The target is a bacterial capsule synthesis protein CapA domain-containing protein, possibly a single domain of it.

Target sequence: MHVRRRNDRERNRPGVSLLEDFSEKTINLIGEKVKKLKKKGDVLVISIHWGKNWGYGVPAEQREFAQRLIDEAGVDIIHGHSSHHVKGIEVYRGKLIIYGCGDFMNDYEGIVGHKEFRPDLTLMYFVSMDPSSGKLTSLRMTPMQIKYFRLNYALREGELWMAETLSREGKEFGTRADALEDNTLGLECN

Starting minibinder sequence: MEIEIVIFAIPPSEEIEIASDGEILRLKVKDRSGNEYEIEQDFSTGYIRIRKNGEVIFEQREL

The predicted pose of the binder on its target:
Amino acid sequence: MHVRRRNDRERNRPGVSLLEDFSEKTINLIGEKVKKLKKKGDVLVISIHWGKNWGYGVPAEQREFAQRLIDEAGVDIIHGHSSHHVKGIEVYRGKLIIYGCGDFMNDYEGIVGHKEFRPDLTLMYFVSMDPSSGKLTSLRMTPMQIKYFRLNYALREGELWMAETLSREGKEFGTRADALEDNTLGLECN
Amino acid sequence: MEIEIVIFAIPPSEEIEIASDGEILRLKVKDRSGNEYEIEQDFSTGYIRIRKNGEVIFEQREL
Repeated sequence: MHVRRRNDRERNRPGVSLLEDFSEKTINLIGEKVKKLKKKGDVLVISIHWGKNWGYGVPAEQREFAQRLIDEAGVDIIHGHSSHHVKGIEVYRGKLIIYGCGDFMNDYEGIVGHKEFRPDLTLMYFVSMDPSSGKLTSLRMTPMQIKYFRLNYALREGELWMAETLSREGKEFGTRADALEDNTLGLECN
Repeated sequence: MEIEIVIFAIPPSEEIEIASDGEILRLKVKDRSGNEYEIEQDFSTGYIRIRKNGEVIFEQREL
């Protein structure tokens, strides 16, 4: 297991890289960091804060950037965050891209007024892959719900809402989520 | 616009558990030898910790 804090030209929070945009220059900078860190056989996970706190949209330039991280920068799994709710899931050339997740722990008083996104719901992701290629073999997810300042398993209503939402938002990526009988969701690709 | 990233190079494994919110990322990984790794990263503070079979093997702390 190997974790690298990366440095950048601007540092207000140690351990975090601040990058300016979705440009080819940014992709190349990430690729150089990955090349120095990634050993043969490693699975490269990037945790990336991008996009808006609210809204399901994934702009074309954000999607192209994600795909190029996989194609050009040696990335195998992209875990995107910033949204206070889940967003769509893409499987690109067999590699997992999560464009947004919900909050796993929160004590926000400021989340009021965006209830249609269900910021009380989030997911735990159980990623199975072929370690030789980094390609996804299955994705199972457990819907969770924040209630009374505690994280709980979601009720069936929340599970069904999550499956429907992931399927709606995954349609442009060719993915859907099916609610299973064991309180999990399974990702399916077209 | 600003993009914040952290990258993790994970040894060969068949399963990764990911749980995260807007501030904390948790990864759980079981390698092919049966070692269990737990990675915690807090974007708001820059804190990173890795445990192998329950023992801390890496920790980066900010106050």

All structures and binding effects described here are predicted by computation, not measured.

V6T is made on the starting design, which is the initial template (the best design so far). Binder Val6, in the first strand, forms a backbone hydrogen bond with target Ser47. Upon mutation, the complex is predicted to form about as readily, and the template is unchanged. Thr6 retains the bond, probably because threonine shares valine's branched, strand-favoring shape.

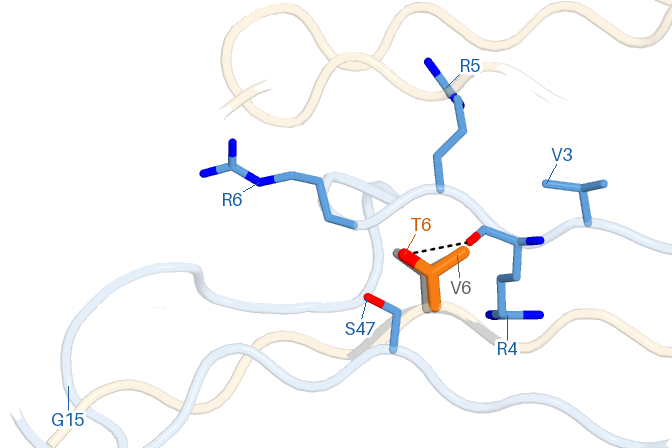
V6T with target Gly15 and Ser47, showing the old side chain in gray, the new one in orange and target residues in blue. In every panel, a dashed line is a polar contact in that particular model; the discussion ignores those that don't recur across predictions.

The next variant combines E14M, I48T and E62N. Binder Glu14 bonds to the backbone of target Met129 and packs against target Pro131, while binder Ile48 and Glu62 have no stable target contacts. This variant is predicted to bind far more loosely. It cannot be placed reliably on the target, so the cause is unresolved.

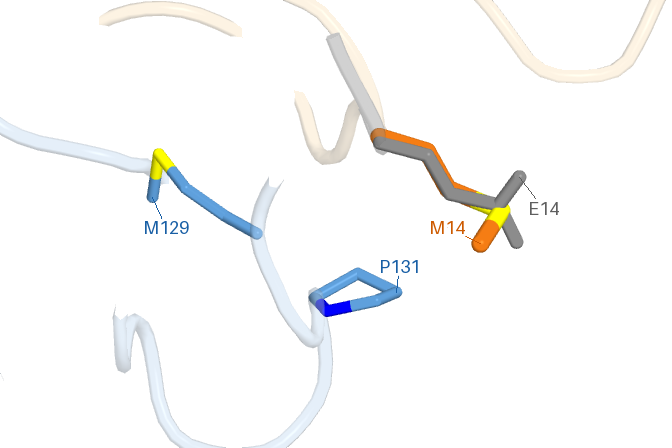
E14M with target Met129 and Pro131.

V6T is then joined by S13G and E23A. Binder Val6 pairs with target Ser47, binder Ser13 grazes target Met129 and Pro131, and binder Glu23 makes no lasting contact. Predicted affinity decreases. Thr6 keeps its bond and adds target Pro14, while Gly13 grazes only target Met129. Since V6T alone is neutral, the loop mutations are the likelier cause, perhaps through glycine's flexibility.

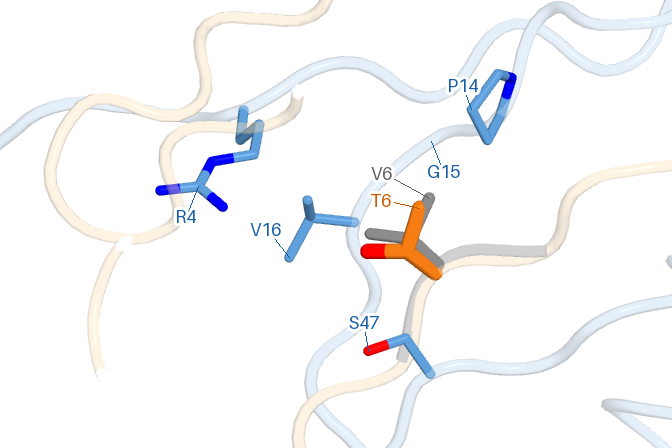
V6T with target Pro14, Val16 and Ser47.

P11L, E23T and S44N alter three binder loop residues, of which only Pro11 has a steady partner, target Met1. The modelled interaction loses much of its strength against the template. No dependable binding arrangement emerges, and the loss cannot be assigned to one mutation.

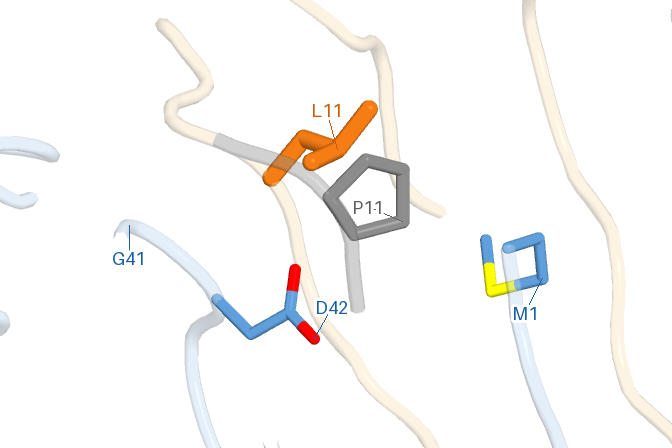
P11L overlaid on the template's pose, with target Met1, Gly41 and Asp42.

I10L changes the end of the binder's first strand, where Ile10 bonds to the backbone of target Val43 and packs against target Val43 and Val45. The mutation improves predicted binding and is carried into the template. Leu10 keeps the bond and the Val45 contact, but packs against target Met1 instead of Val43. Branching farther from the backbone may suit this hydrophobic patch better.

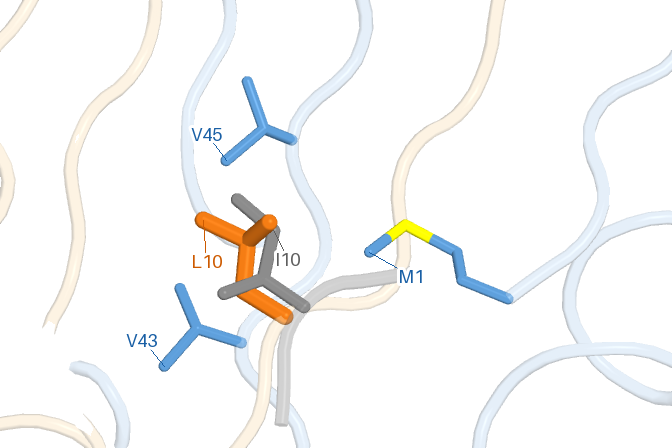
I10L with target Met1, Val43 and Val45.

L10Y, I16V and L27Q are tested together. Binder Leu10 contacts target Met1, Val43 and Val45. Binder Ile16 bonds to target Val127 and packs against target Val43 and Met129, and binder Leu27 skims target Val45. Put simply, this variant is expected to stick far less tightly. Its position is uncertain, but enlarging, trimming and adding polarity to side chains around one hydrophobic patch could each spoil packing.

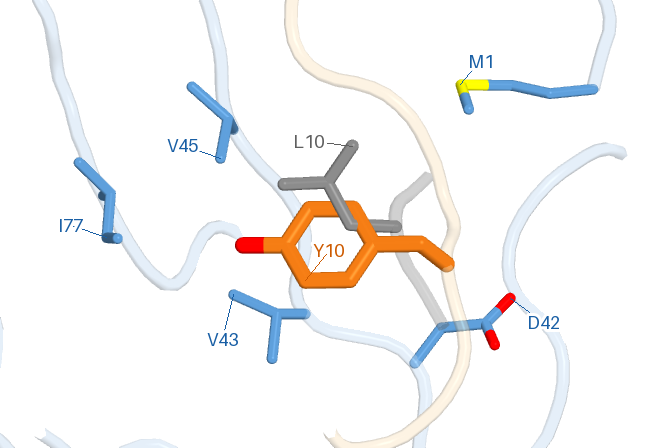
L10Y overlaid on the template's pose, with target Met1, Val43, Val45 and Ile77.

Another variant carries P11D, E17Q and S20Q. Binder Pro11 lightly touches target Asp42 and Val43, binder Glu17 packs against target Met124 and Phe126, and binder Ser20 grazes target His79, Cys101 and Thr122. With these mutations the complex is predicted to form more readily, and all three enter the template. The longer Gln20 packs against target His79, His81 and Cys101, a plausible though unisolated source of the gain. Gln17 retains only target Phe126, and Asp11 lies near the like-charged target Asp42.

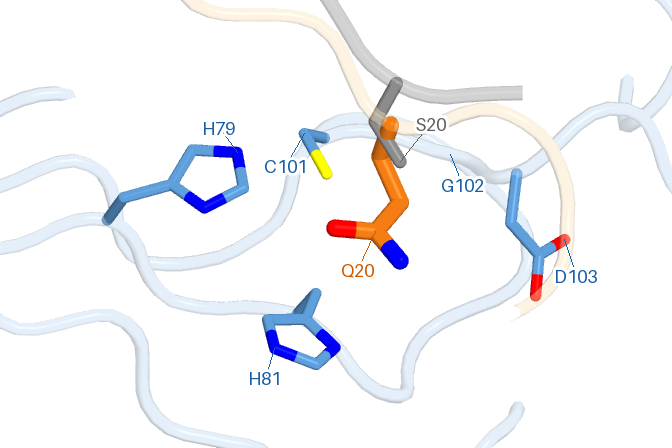
S20Q with target His79, His81 and Cys101.

L27G and I48F affect binder Leu27, now without a stable target contact, and binder Ile48, which only brushes target Arg4. The variant is predicted to bind much more loosely, and its placement is unreliable. Target contacts do not explain this, although removing one hydrophobic side chain and enlarging another may disturb the binder's own fold.

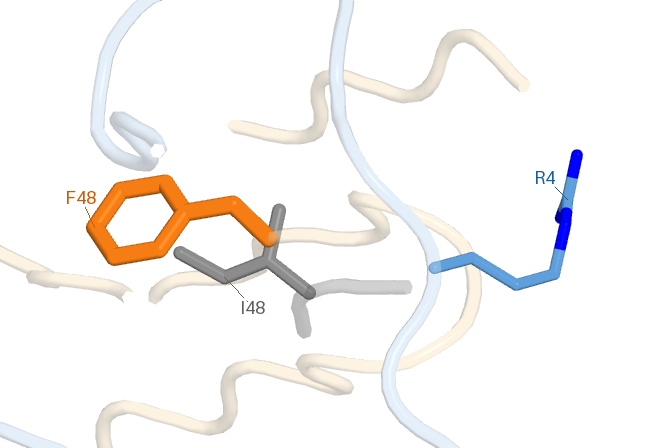
I48F with target Arg4.

V6L is combined with E15R and Q41M. Binder Val6 pairs with target Ser47, binder Glu15 rests on target Phe126 and Ser128, and binder Gln41 grazes target Gly15. Computed affinity decreases sharply. Leu6 keeps its bond and adds target Val16, Arg15 keeps both partners, and Met41 has no steady contact. These small differences do not account for the loss.

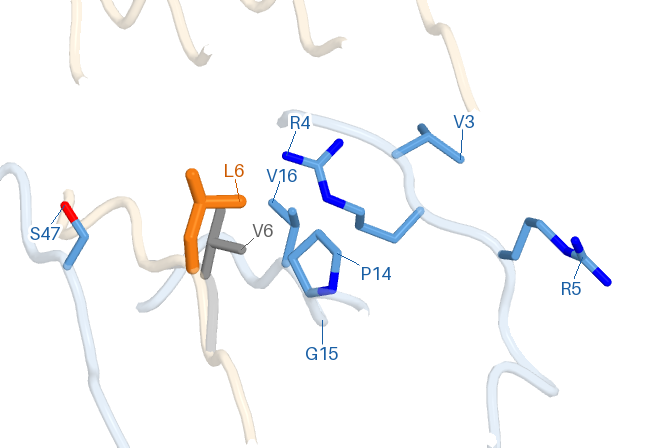
V6L with target Val16 and Ser47.

V6T is retested alone on the current template, where binder Val6 still bonds to target Ser47. The predicted interaction keeps about the same strength, and valine is retained. Thr6 again preserves the backbone bond, suggesting that its hydroxyl is tolerated but adds little.

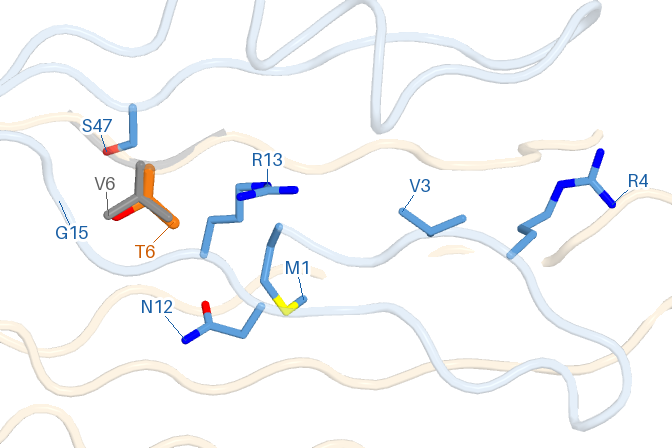
V6T with target Gly15 and Ser47.

E4N replaces binder Glu4, a first-strand residue that forms a backbone hydrogen bond with target His49. The mutation weakens predicted binding. Asn4 keeps that bond, so the penalty may reflect its shorter reach or its lower preference for strands.

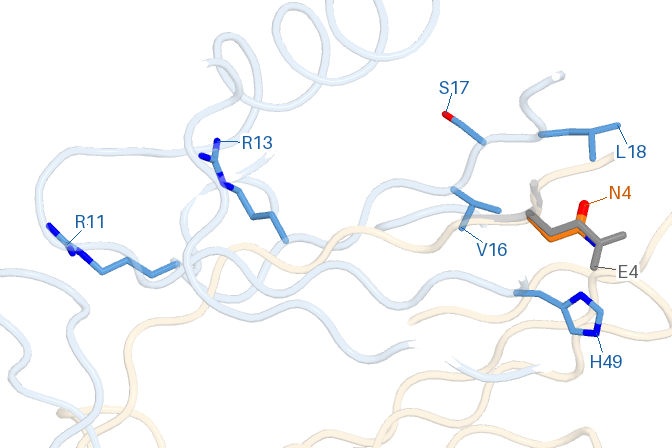
E4N with target Val16, Leu18 and His49.

F8L, A9S and L25R form the next variant. Binder Phe8 pairs with the backbone of target Val45, binder Ala9 packs against target Leu37 and Asp42, and binder Leu25 lightly touches target Ser47 and His79. In short, the binder is expected to stick much less tightly. No reliable complex is obtained. Polar groups at formerly hydrophobic positions may be costly, but no mutation is isolated.

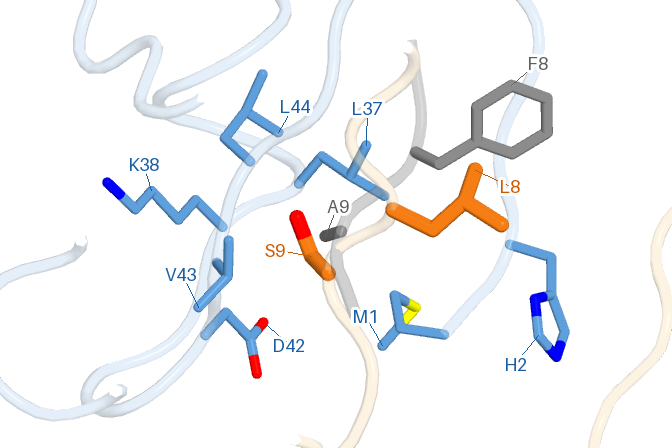
F8L and A9S overlaid on the template's pose, with target Leu37, Asp42 and Leu44.

L27F, I48V and Q60N alter peripheral positions. Binder Leu27 lacks a steady partner, binder Ile48 grazes target Arg4, and binder Gln60 grazes target Arg4 and Arg6. Upon these mutations, the complex is predicted to form far less readily. Phe27 gains target Val45, Val48 gains target Pro14, and Asn60 skims target Val16. However, binder Gln20 loses target His79 and His81, which may outweigh the additions.

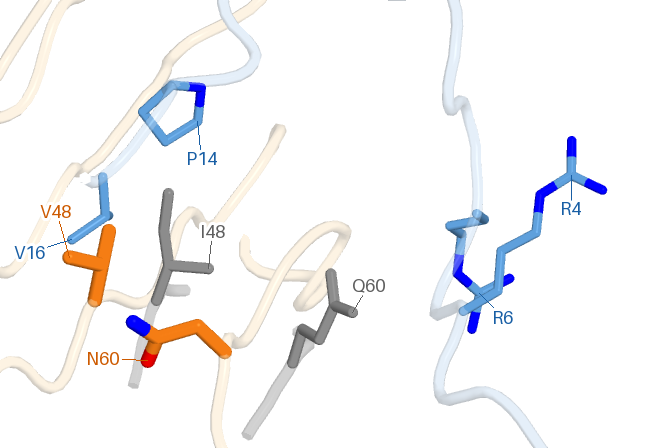
I48V and Q60N with target Arg4, Arg6, Pro14 and Val16.

E4R and I7E both lie in the first strand. Binder Glu4 pairs with target His49, and binder Ile7 packs against target Lys33, Val34, Leu37 and Ile46. This variant is predicted to bind more tightly and becomes the template. Arg4 keeps the backbone bond, adds another hydrogen bond to target His49, and packs against target Val16, Leu18 and His49, whereas Glu7 retains only target Ile46. Arginine's reach is the likelier benefit, consistent with the decline on shortening to asparagine, but the mutations are not tested separately.

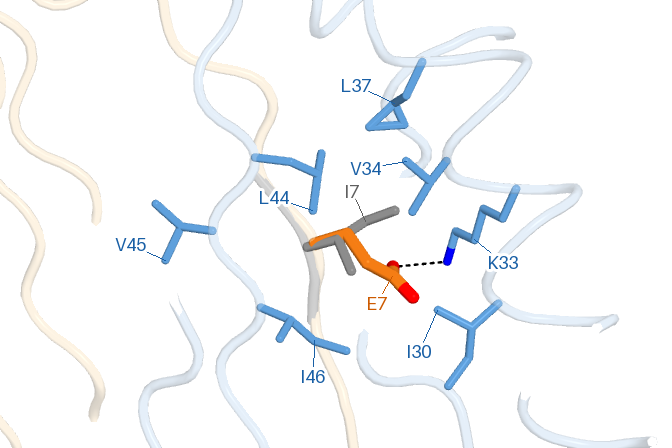
I7E with target Lys33, Val34, Leu37 and Ile46.

A9V, D11P and E15R are introduced together. Binder Ala9 contacts target Leu37 and Asp42, binder Asp11 sits near target Asp42, and binder Glu15 packs against target Phe126. Predicted affinity decreases. Val9 adds target Lys38 and Pro11 contacts target Met1, but Arg15 loses target Phe126, and binder Pro12 slips off target Val43. These shifts may outweigh removal of the like-charge pairing.

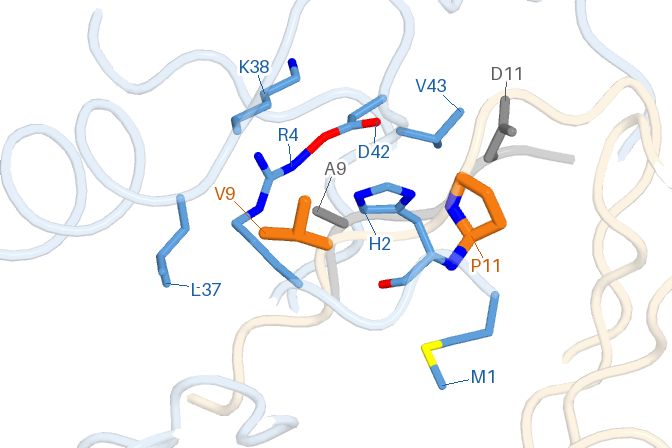
A9V and D11P with target Met1, Leu37, Lys38 and Asp42.

I5W, E7Y and L25W introduce large aromatic side chains. Binder Ile5 bonds to target Ser17 and packs among target Leu19, Ile30, Ile46 and Ile48. Binder Glu7 touches target Ile46, and binder Leu25 touches target Ser47. The computed interaction loses a great deal of strength against the template. The binder has no trustworthy position, and crowding, especially at the enclosed position 5, is a possible cause.

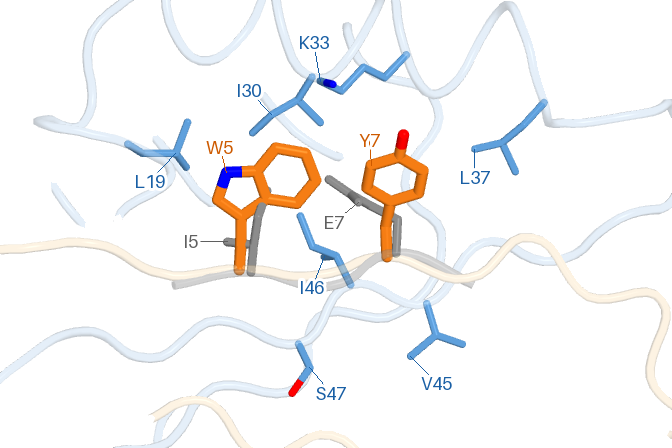
I5W and E7Y with target Leu19, Ile30, Lys33, Leu37 and Ile46.

E7Q, Q20N and Q60L make up another variant. Binder Glu7 packs against target Ile46, binder Gln20 against target His79, His81 and Cys101, and binder Gln60 only brushes target Pro14. The combination greatly weakens predicted binding and leaves the arrangement uncertain. Asparagine may be too short at position 20, although the other mutations could contribute.

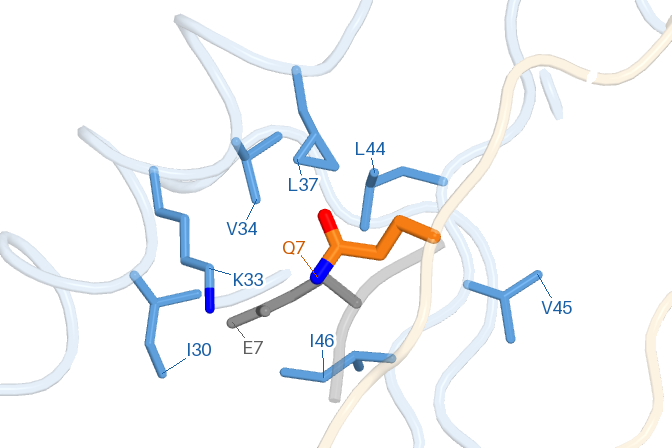
E7Q overlaid on the template's pose, with target Lys33, Leu37 and Ile46.

The best design carries E4R, I7E, I10L, P11D, E17Q and S20Q. It is predicted to bind far better than the starting design, with a confidently modelled interface.

Final sequence: MEIRIVEFALDPSEEIQIAQDGEILRLKVKDRSGNEYEIEQDFSTGYIRIRKNGEVIFEQREL

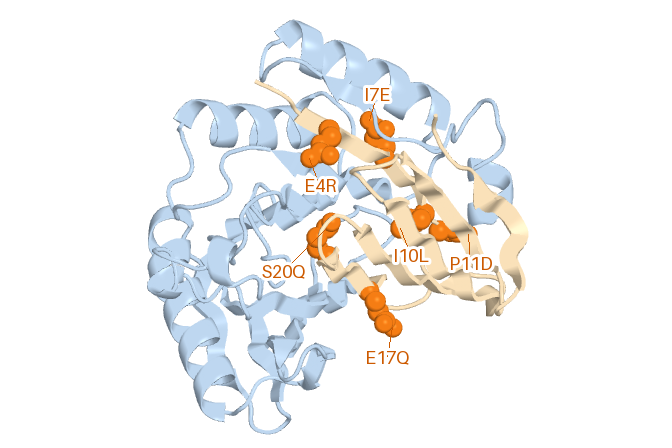
The final complex, with the target in pale blue, the binder in pale orange and mutated side chains as orange spheres.

The predictions favor a binder that pairs its backbone with the target's strands. Binder positions 3 to 10 bond to target Ser17, Leu19 and alternate residues from Val43 to His49, while binder Ile16 and Ile18 pair with target Val127 and Tyr125. Binder Ile3 and Ile5 supply hydrophobic packing around target Leu19 and Ile48. Leucine is preferred to isoleucine at binder position 10, and valine or threonine suits position 6. Long polar side chains appear useful near the target's histidines, with binder Arg4 at His49 and Gln20 at His79 and His81, though each is gained alongside other mutations.

The predictions disfavor asparagine at binder position 4. On evidence from combined mutations only, they also argue against large aromatics at binder positions 5, 7, 10 and 25, a shorter side chain at 20, arginine at 15, and replacing binder Leu27 or Ile48 even though these make little contact with the target.